# Substitutions in a nanobody against a dehydrogenase domain

The target is a lactate/malate dehydrogenase N-terminal domain-containing protein from a Gammaproteobacteria bacterium.

Target sequence: MKEINVAVTGGAGQIAYSLLPRLVSGETFGVDTKVNLRLIEIPQVVDKLEGTIMELIDCGFEQTGSLLATADIKEGVKDAHWVLLVGSIPRGIVV

Starting nanobody, numbered sequentially along the chain: QVQLVESGGGLVQTGGSLRLSCAASGRTDDIFRIGWFRQAPGKEREFVSSIRWDSSNKFYANSVKGRFTISRDNAKNTVYLQMNSLKAEDTAVYYCAALTPYRVTMREDSHYDYWGQGTQVTVSS

Here is the predicted structure of the unmutated complex.
Amino acid sequence: MKEINVAVTGGAGQIAYSLLPRLVSGETFGVDTKVNLRLIEIPQVVDKLEGTIMELIDCGFEQTGSLLATADIKEGVKDAHWVLLVGSIPRGIVV
Amino acid sequence: QVQLVESGGGLVQTGGSLRLSCAASGRTDDIFRIGWFRQAPGKEREFVSSIRWDSSNKFYANSVKGRFTISRDNAKNTVYLQMNSLKAEDTAVYYCAALTPYRVTMREDSHYDYWGQGTQVTVSS
């Protein structure tokens, strides 16, 4: 199975919520493509993605690879094949 | 730096129980989540269970759900894995690992920062 790395900014937003299952189900990149997903959010929000990641795992799609939520933009975009700018790029990590 | 030491492994018959312990020391305020992973001979390391350090969230692999329970003693820096109804396929070296803050993953061993040495669990008929 082919693997790709996809980063999504604003992963906790409403638009991202409806998009994420389509990214990891084989609908977007094909049934033979495993998607490693990186959700990028600010530190104050990134913990909320815990539930989102659990829901994606529960869907059980064969095409779902690794799932990571991170407040480190560099970590999120590292070696990404696609970066989807759904929300604004996070600014400031610590308050 | 976080140090993790597993204990509680051993030999048990099918249907039996074991409780594994993962004792954390060092900078335990840097721990966000503790995960248990296992590796059988000739197989890739696989996720078993994880718990948020404040115990607010727990997650289990489908293969162990209903049989294994993860917990943390609030007074201690120790996470437990209670393993019930053990099967031959549960035979493996069990590792605990620590995830640091501002990162969320449940089952991806490559993102866990600190690892214990492992403890052997053998389930015989």
């Amino acid at each position: 199975m082919k693997e790709i790395n996809v980063a999504v900014t604003g992963g906790a937003g409403q638009i991202a919520y409806s998009l994420l299952p389509r990214l990891v189900s084989g609908e977007t990149f094909g049934v033979d493509t495993k998607v490693n997903l990186r959700l990028i959010e600010i530190p104050q929000v990134v913990d909320k993605l815990e539930g989102t990641i659990m829901e994606l795992i529960d869907c059980g799609f064969e095409q779902t690879g690794s799932l990571l939520a991170t407040a480190d933009i560099k970590e999120g975009v590292k070696d990404a094949h696609w970066v989807l700018l759904v929300g604004s790029i996070p600014r400031g990590i610590v308050v | 730096q976080v140090q993790l030491v597993e204990s509680g492994g051993g030999l048990v018959q099918t249907g039996g129980s074991l409780r594994l312990s993962c004792a954390a020391s060092g900078r335990t305020d840097d721990i966000f989540r503790i995960g248990w992973f296992r590796q059988a001979p000739g197989k890739e390391r696989e996720f078993v269970s994880s718990i948020r350090w404040d115990s607010s969230n727990k997650f289990y692999a489908n293969s162990v759900k209903g049989r294994f329970t993860i917990s943390r003693d609030n007074a201690k820096n120790t996470v437990y894995l209670q393993m019930n109804s053990l099967k031959a396929e549960d035979t493996a070296v069990y590792y605990c690992a620590a995830l640091t803050p501002y990162r969320v993953t449940m089952r991806e061993d490559s993102h866990y920062d600190y690892w214990g040495q492992g403890t052997q669990v053998t389930v015989s008929s």

Every structure and binding outcome here comes from computation, and none has been measured.

## D113A

The binder's D113, in CDR3, makes no consistent contact with the target, so what happens when it becomes alanine?

The variant is a poorer predicted binder than its parent, the starting design, and is set aside. It has no reliable modelled position on the target. The contacts do not explain this, though the aspartate may help to shape CDR3.

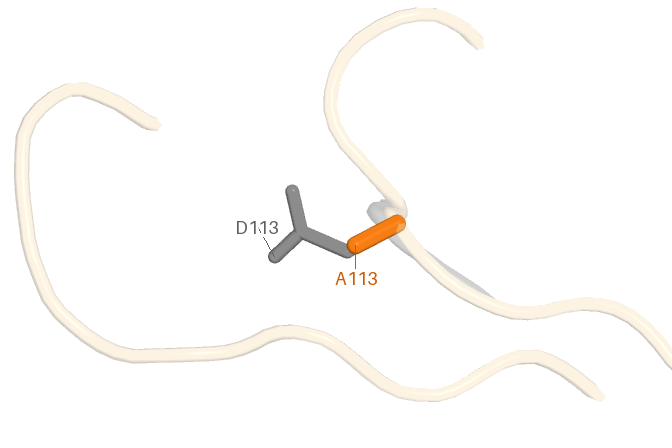
D113A laid onto the parent's pose, with the old side chain gray, the new one orange and no target residue (blue in these close-ups) near enough to draw. Here and below, any dashes link polar atoms that lie close in one sampled model; the text follows the consensus of the predictions, so the two can differ.

## T100R

T100 also lies in CDR3 without a steady partner on the target. What does a long, positively charged arginine do here?

It yields a better predicted binder, which becomes the parent. R100 has no steady target contact either, but the binder's R103 shifts its packing from the target's L68 to E75. The benefit may be indirect, through loop shape or a general attraction to the target's acidic residues.

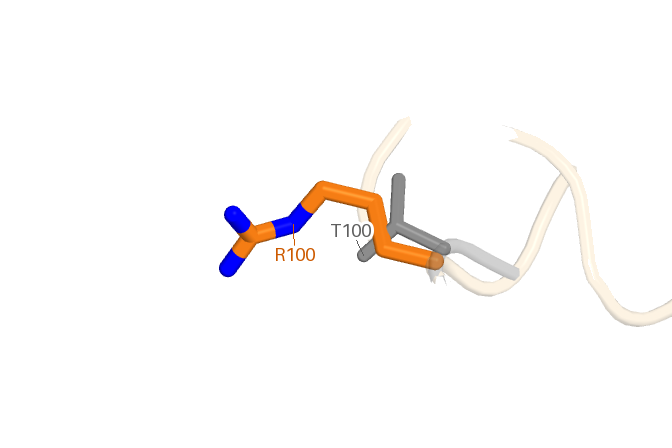
T100R, with no target residue close enough to be drawn.

## E108D

The binder's E108, in CDR3, rests against S66 on a target strand and hydrogen-bonds to the backbone of L67. Does it matter if the side chain is one carbon shorter?

The aspartate variant is a better predicted binder and is carried forward. D108 keeps both contacts, and the binder's F59 picks up packing against the target's M54. Perhaps the shorter acid makes the same hydrogen bond with less flexibility to give up.

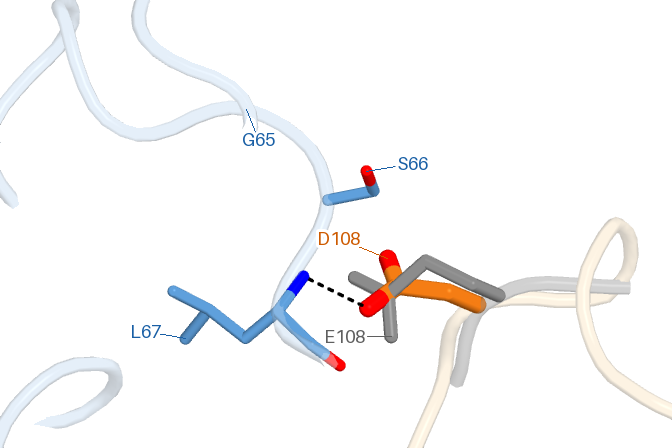
E108D beside the target's G65, S66 and L67.

## R103L

In CDR3, R103 lies against the target's helical residue E75 and forms a salt bridge with it. How does leucine, hydrophobic and uncharged, compare?

This is a much poorer predicted binder, and the parent stays. No dependable complex emerges. Leucine cannot pair with a carboxylate, so the lost salt bridge is the likely cause.

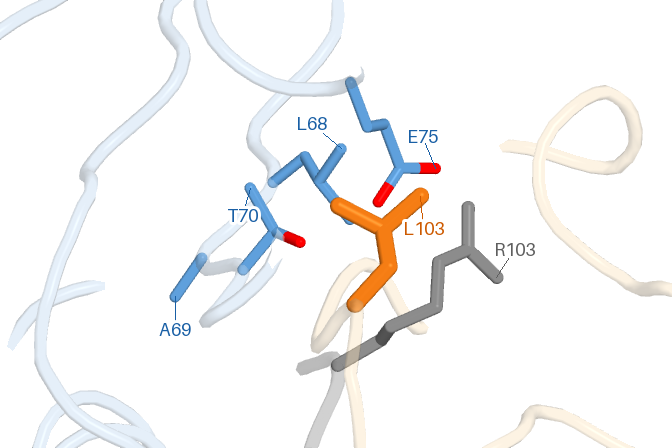
R103L laid onto the parent's pose, near the target's L68, A69, T70 and E75.

## R33E

The binder's R33, in CDR1, forms a salt bridge with E50 on a target helix. What follows from reversing its charge?

A far poorer predicted binder results, with no trustworthy placement on the target, so R33 is kept. The salt bridge is necessarily gone, and a glutamate facing E50 probably adds repulsion to that loss.

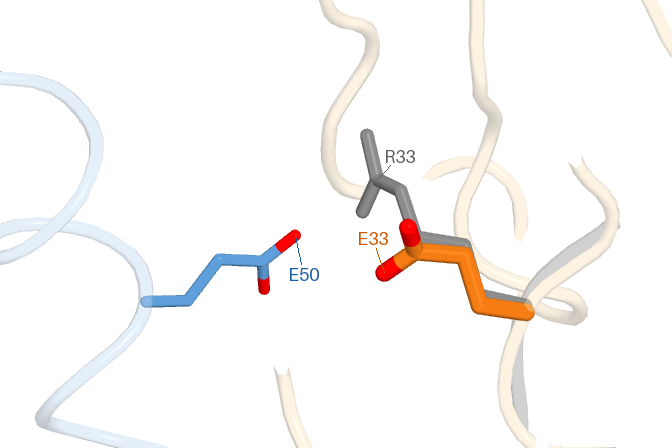
R33E and the target's E50.

## R33W and F59L

Now tryptophan replaces the binder's R33, the partner of the target's E50, while leucine replaces F59 in CDR2, which lies on the target's M54 and I57. What do the two do together?

They make a much poorer predicted binder and are dropped. Again the complex cannot be modelled with confidence. Both replacements tried at position 33 remove the positive charge, which suggests that it matters, but the smaller side chain at 59 could share the blame.

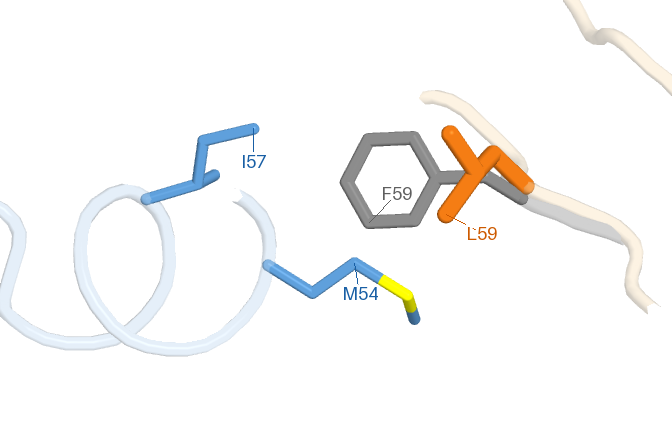
F59L laid onto the parent's pose, with the target's M54 and I57.

## F32K

The ring of the binder's F32, in CDR1, leans on the target's acidic D47. How does lysine fare in its place?

The variant is about as good a predicted binder as the parent, which remains unchanged. K32 forms a salt bridge with D47, and contact with the target's V46 passes from the binder's Y102 to V104. The new charge pair may only repay the lost ring packing, since exposed salt bridges compete with water.

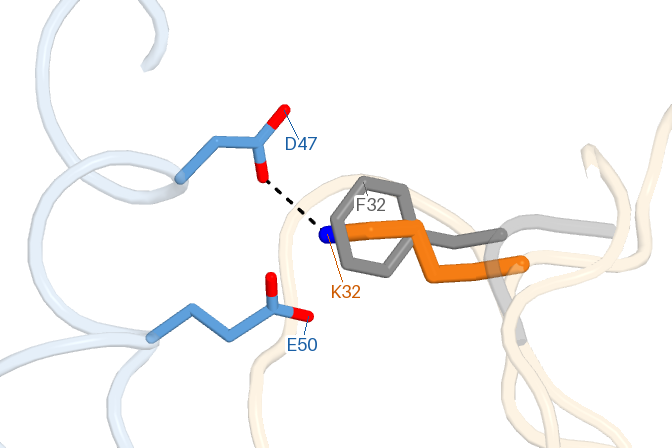
F32K near the target's D47 and E50.

## M106I

M106, in CDR3, lies along the target helix, touching E50, M54 and I57. What happens when this flexible side chain becomes a branched isoleucine?

We get a better predicted binder and a new parent. In this model I106 touches I53, M54 and I57, an entirely hydrophobic set. The binder's N57 also gains packing on the target's M54, and its H111 gains a hydrogen bond to the target's S66. A compact, stiffer side chain plausibly fits this nonpolar patch more snugly.

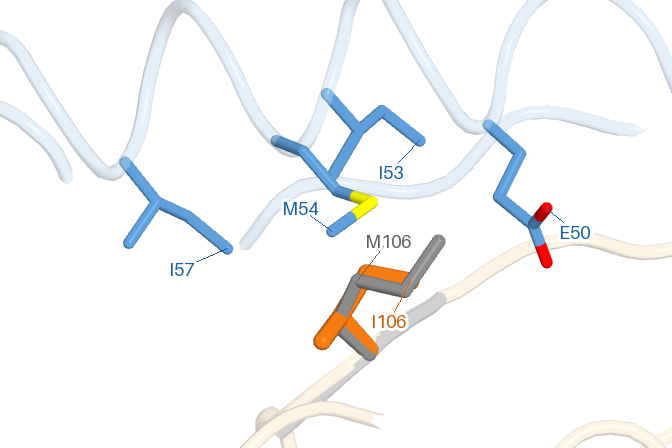
M106I against the target's E50, I53, M54 and I57.

## Y102K and V104I

In CDR3, Y102 touches the target's P43 and makes a backbone-to-backbone hydrogen bond with A71. Nearby, V104 sits against the target's E50, I53 and A69, with its backbone bonded to that of A69. What comes of lysine at 102 together with isoleucine at 104?

The double variant is a better predicted binder, and both substitutions are carried forward. The backbone bonds survive. K102 hydrogen-bonds to the backbone of P43, lies against V46 and forms a salt bridge with D47. I104 keeps valine's contacts and also reaches D47, which the binder's F32 no longer touches.

Lysine seems well suited, with a carbon chain for V46 and a charged tip for D47, while isoleucine may fill more space. This variant cannot divide the credit between them.

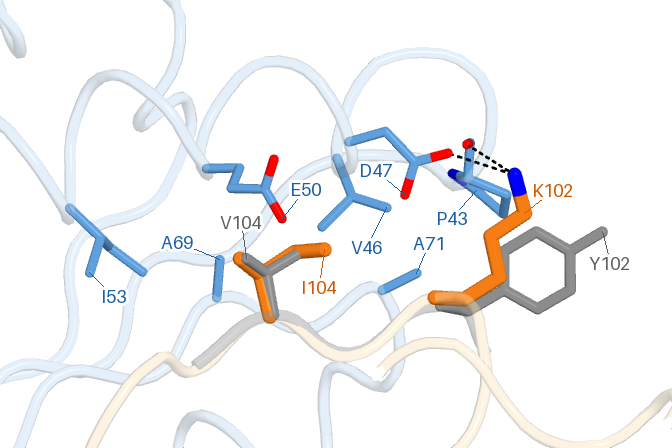
Y102K and V104I among the target's P43, V46, D47, E50, I53, A69 and A71.

## R103L in the current parent

The binder's R103 now packs against both L68 and E75 of the target, and still forms its salt bridge with E75. With both neighbors changed, what does leucine do?

Once more the variant is a far poorer predicted binder, lacking a credible bound arrangement, and arginine stays. The new neighbors apparently cannot make up for the missing charge pair.

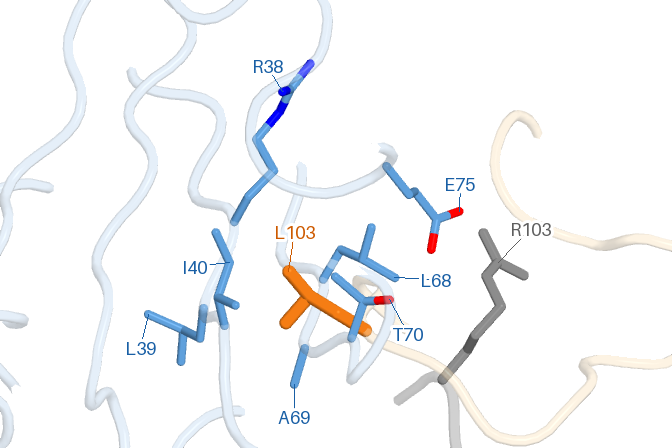
R103L laid onto the parent's pose, with target residues including L68, A69, T70 and E75.

## K58T and R103L

The binder's K58, in CDR2, only grazes the target's M54, whereas R103 engages L68 and E75. What if threonine at 58 accompanies leucine at 103?

The pair gives a much poorer predicted binder and is not kept. Its position on the target is unresolved. R103L alone does the same to this parent, so we learn little about K58T except that it offers no rescue.

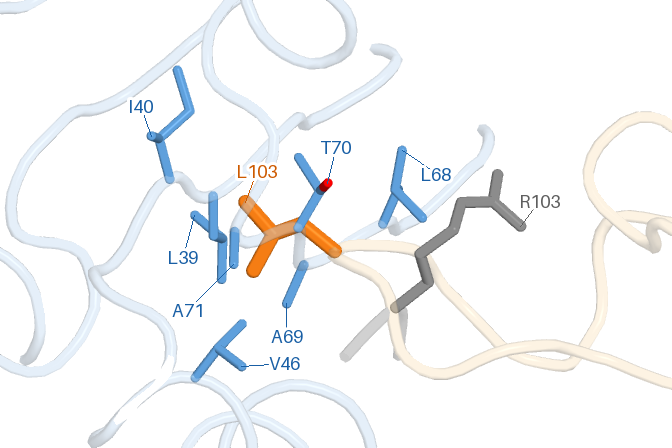
R103L laid onto the parent's pose, with target residues including V46, L68, A69, T70 and A71.

## H111A

H111, in CDR3, hydrogen-bonds to S66 and packs against L68 on the target strand. What is the effect of trimming it to alanine?

The result is a far poorer predicted binder, so histidine is retained. A111 loses the hydrogen bond and merely brushes L68, while the binder's I104 trades the target's I53 for V46. The histidine ring probably secures this part of the loop by supplying both a polar group and a packing surface.

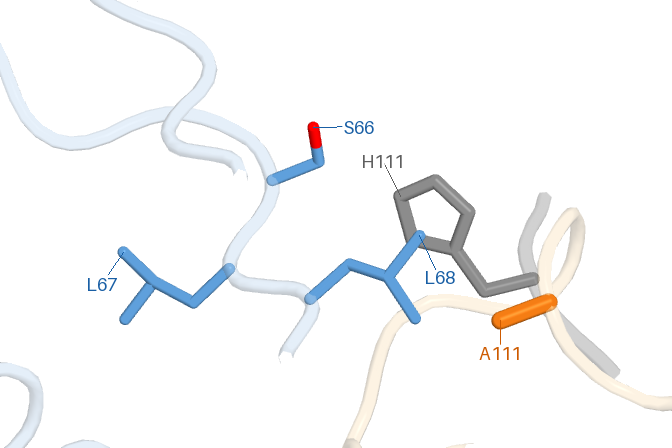
H111A beside the target's S66, L67 and L68.

## K58T and K102V

The binder's K58 has just its faint contact with the target's M54, while K102 engages P43, V46, D47 and A71. How does the design respond to threonine at 58 and valine at 102?

It becomes a poorer predicted binder, and the parent stands. T58 has no steady contact, and V102 gives up all of lysine's partners, only skimming the target's T70 and E75. The binder's I104 loses the target's I53, though its N57 gains a hydrogen bond to the target's E50. Lost reach and charge at 102 are the likelier cause, but K58T may contribute.

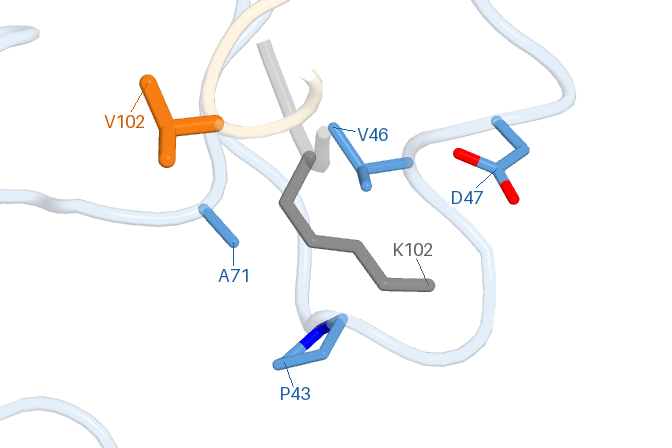
K102V with the target's P43, V46, D47 and A71.

## N57T

In CDR2, the binder's N57 rests on the target's M54. What changes with threonine, another small polar residue?

This variant is a poorer predicted binder, so asparagine stays. T57 hydrogen-bonds to the target's E50, and the binder's I106 picks up contact with the target's I53, but neither T57 nor the binder's F59 now packs on M54. Covering that methionine may be worth more than another bond to E50.

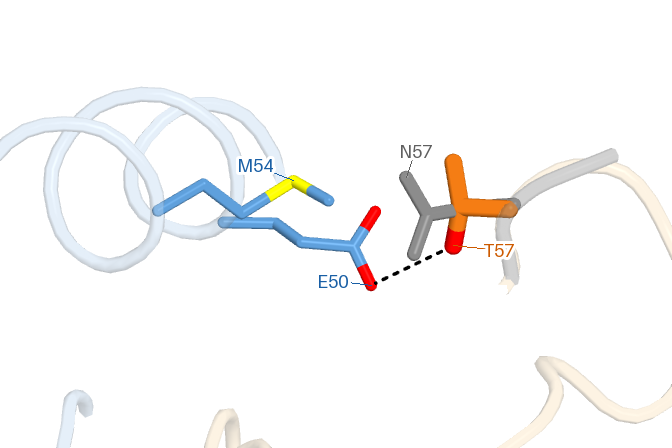
N57T near the target's E50 and M54.

## R103L and R107V

Two CDR3 arginines change here: R103, which contacts the target's L68 and E75, and R107, which lies against the target's I57. What do leucine and valine, respectively, bring?

A much poorer predicted binder comes out, with no convincing docked structure, and both arginines remain. Since R103L is enough to cause this, the effect of R107V is unknown.

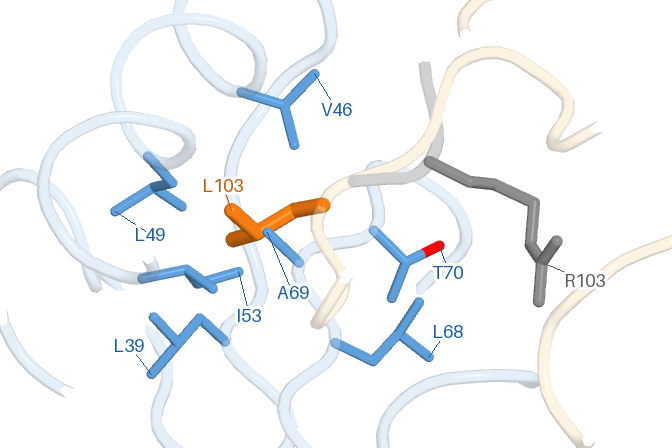
R103L laid onto the parent's pose, with target residues including V46, L49, I53, L68, A69 and T70.

## K102A

The binder's K102 contacts the target's P43, V46 and D47, and its backbone bonds to A71. What happens with alanine as the only substitution?

The variant is a far poorer predicted binder and is set aside. A102 makes only glancing contact with the target's A69, T70 and A71. Even the backbone bond is lost, as it is with valine. Tyrosine and lysine both keep it, suggesting that a side chain long enough to reach P43 helps hold the loop in place.

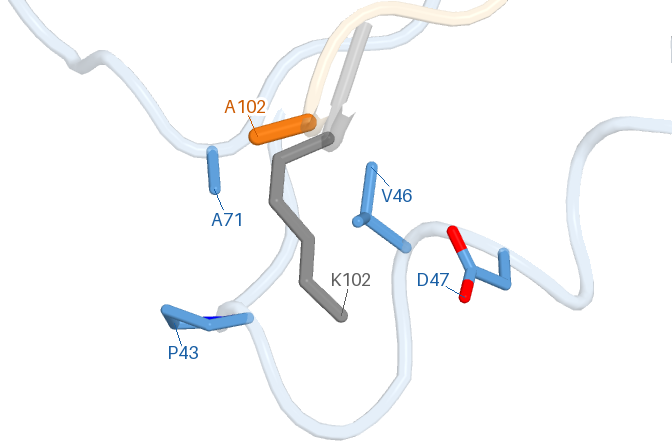
K102A with the target's P43, V46, D47 and A71.

## The resulting design

The best design carries T100R, Y102K, V104I, M106I and E108D. It is a far better predicted binder than the starting nanobody, and its interface is modelled with confidence.

Final sequence: QVQLVESGGGLVQTGGSLRLSCAASGRTDDIFRIGWFRQAPGKEREFVSSIRWDSSNKFYANSVKGRFTISRDNAKNTVYLQMNSLKAEDTAVYYCAALRPKRITIRDDSHYDYWGQGTQVTVSS

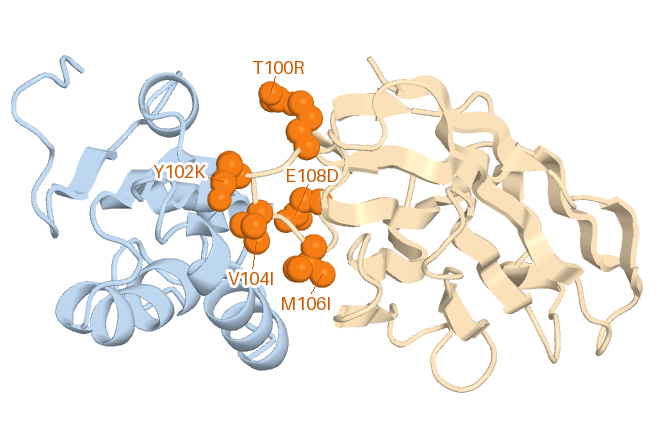
The whole final complex, with the target pale blue, the binder pale orange and the side chains that differ from the start as orange spheres.

## What does this target want from a binder?

The predictions favor positive side chains facing the target's acids. The binder's R33 and R52 pair with E50, its K102 with D47 and its R103 with E75. Substitutions support this at 33, 102 and 103, while R52 is untested. Arginine at 100 is also favored, without any steady contact.

Along the target helix, the models favor hydrophobic cover for I53, M54 and I57. Isoleucines at binder positions 104 and 106 provide it, helped by F59, N57 and R107.

Along the target strand, they favor a CDR3 held by hydrogen bonds. The binder's K102 and I104 pair backbone to backbone with the target's A71 and A69, and its T105 and D108 bond to the backbone of L67. The binder's H111 bonds to the target's S66 and covers L68, and aspartate is preferred to glutamate at 108.

The predictions argue against removing the positive charge at binder positions 33 and 103, putting a small side chain at 102 or 111, or uncovering the target's M54. They also counsel care with residues that seem idle, such as the binder's D113, and against assuming that a new salt bridge or hydrogen bond is a gain in itself.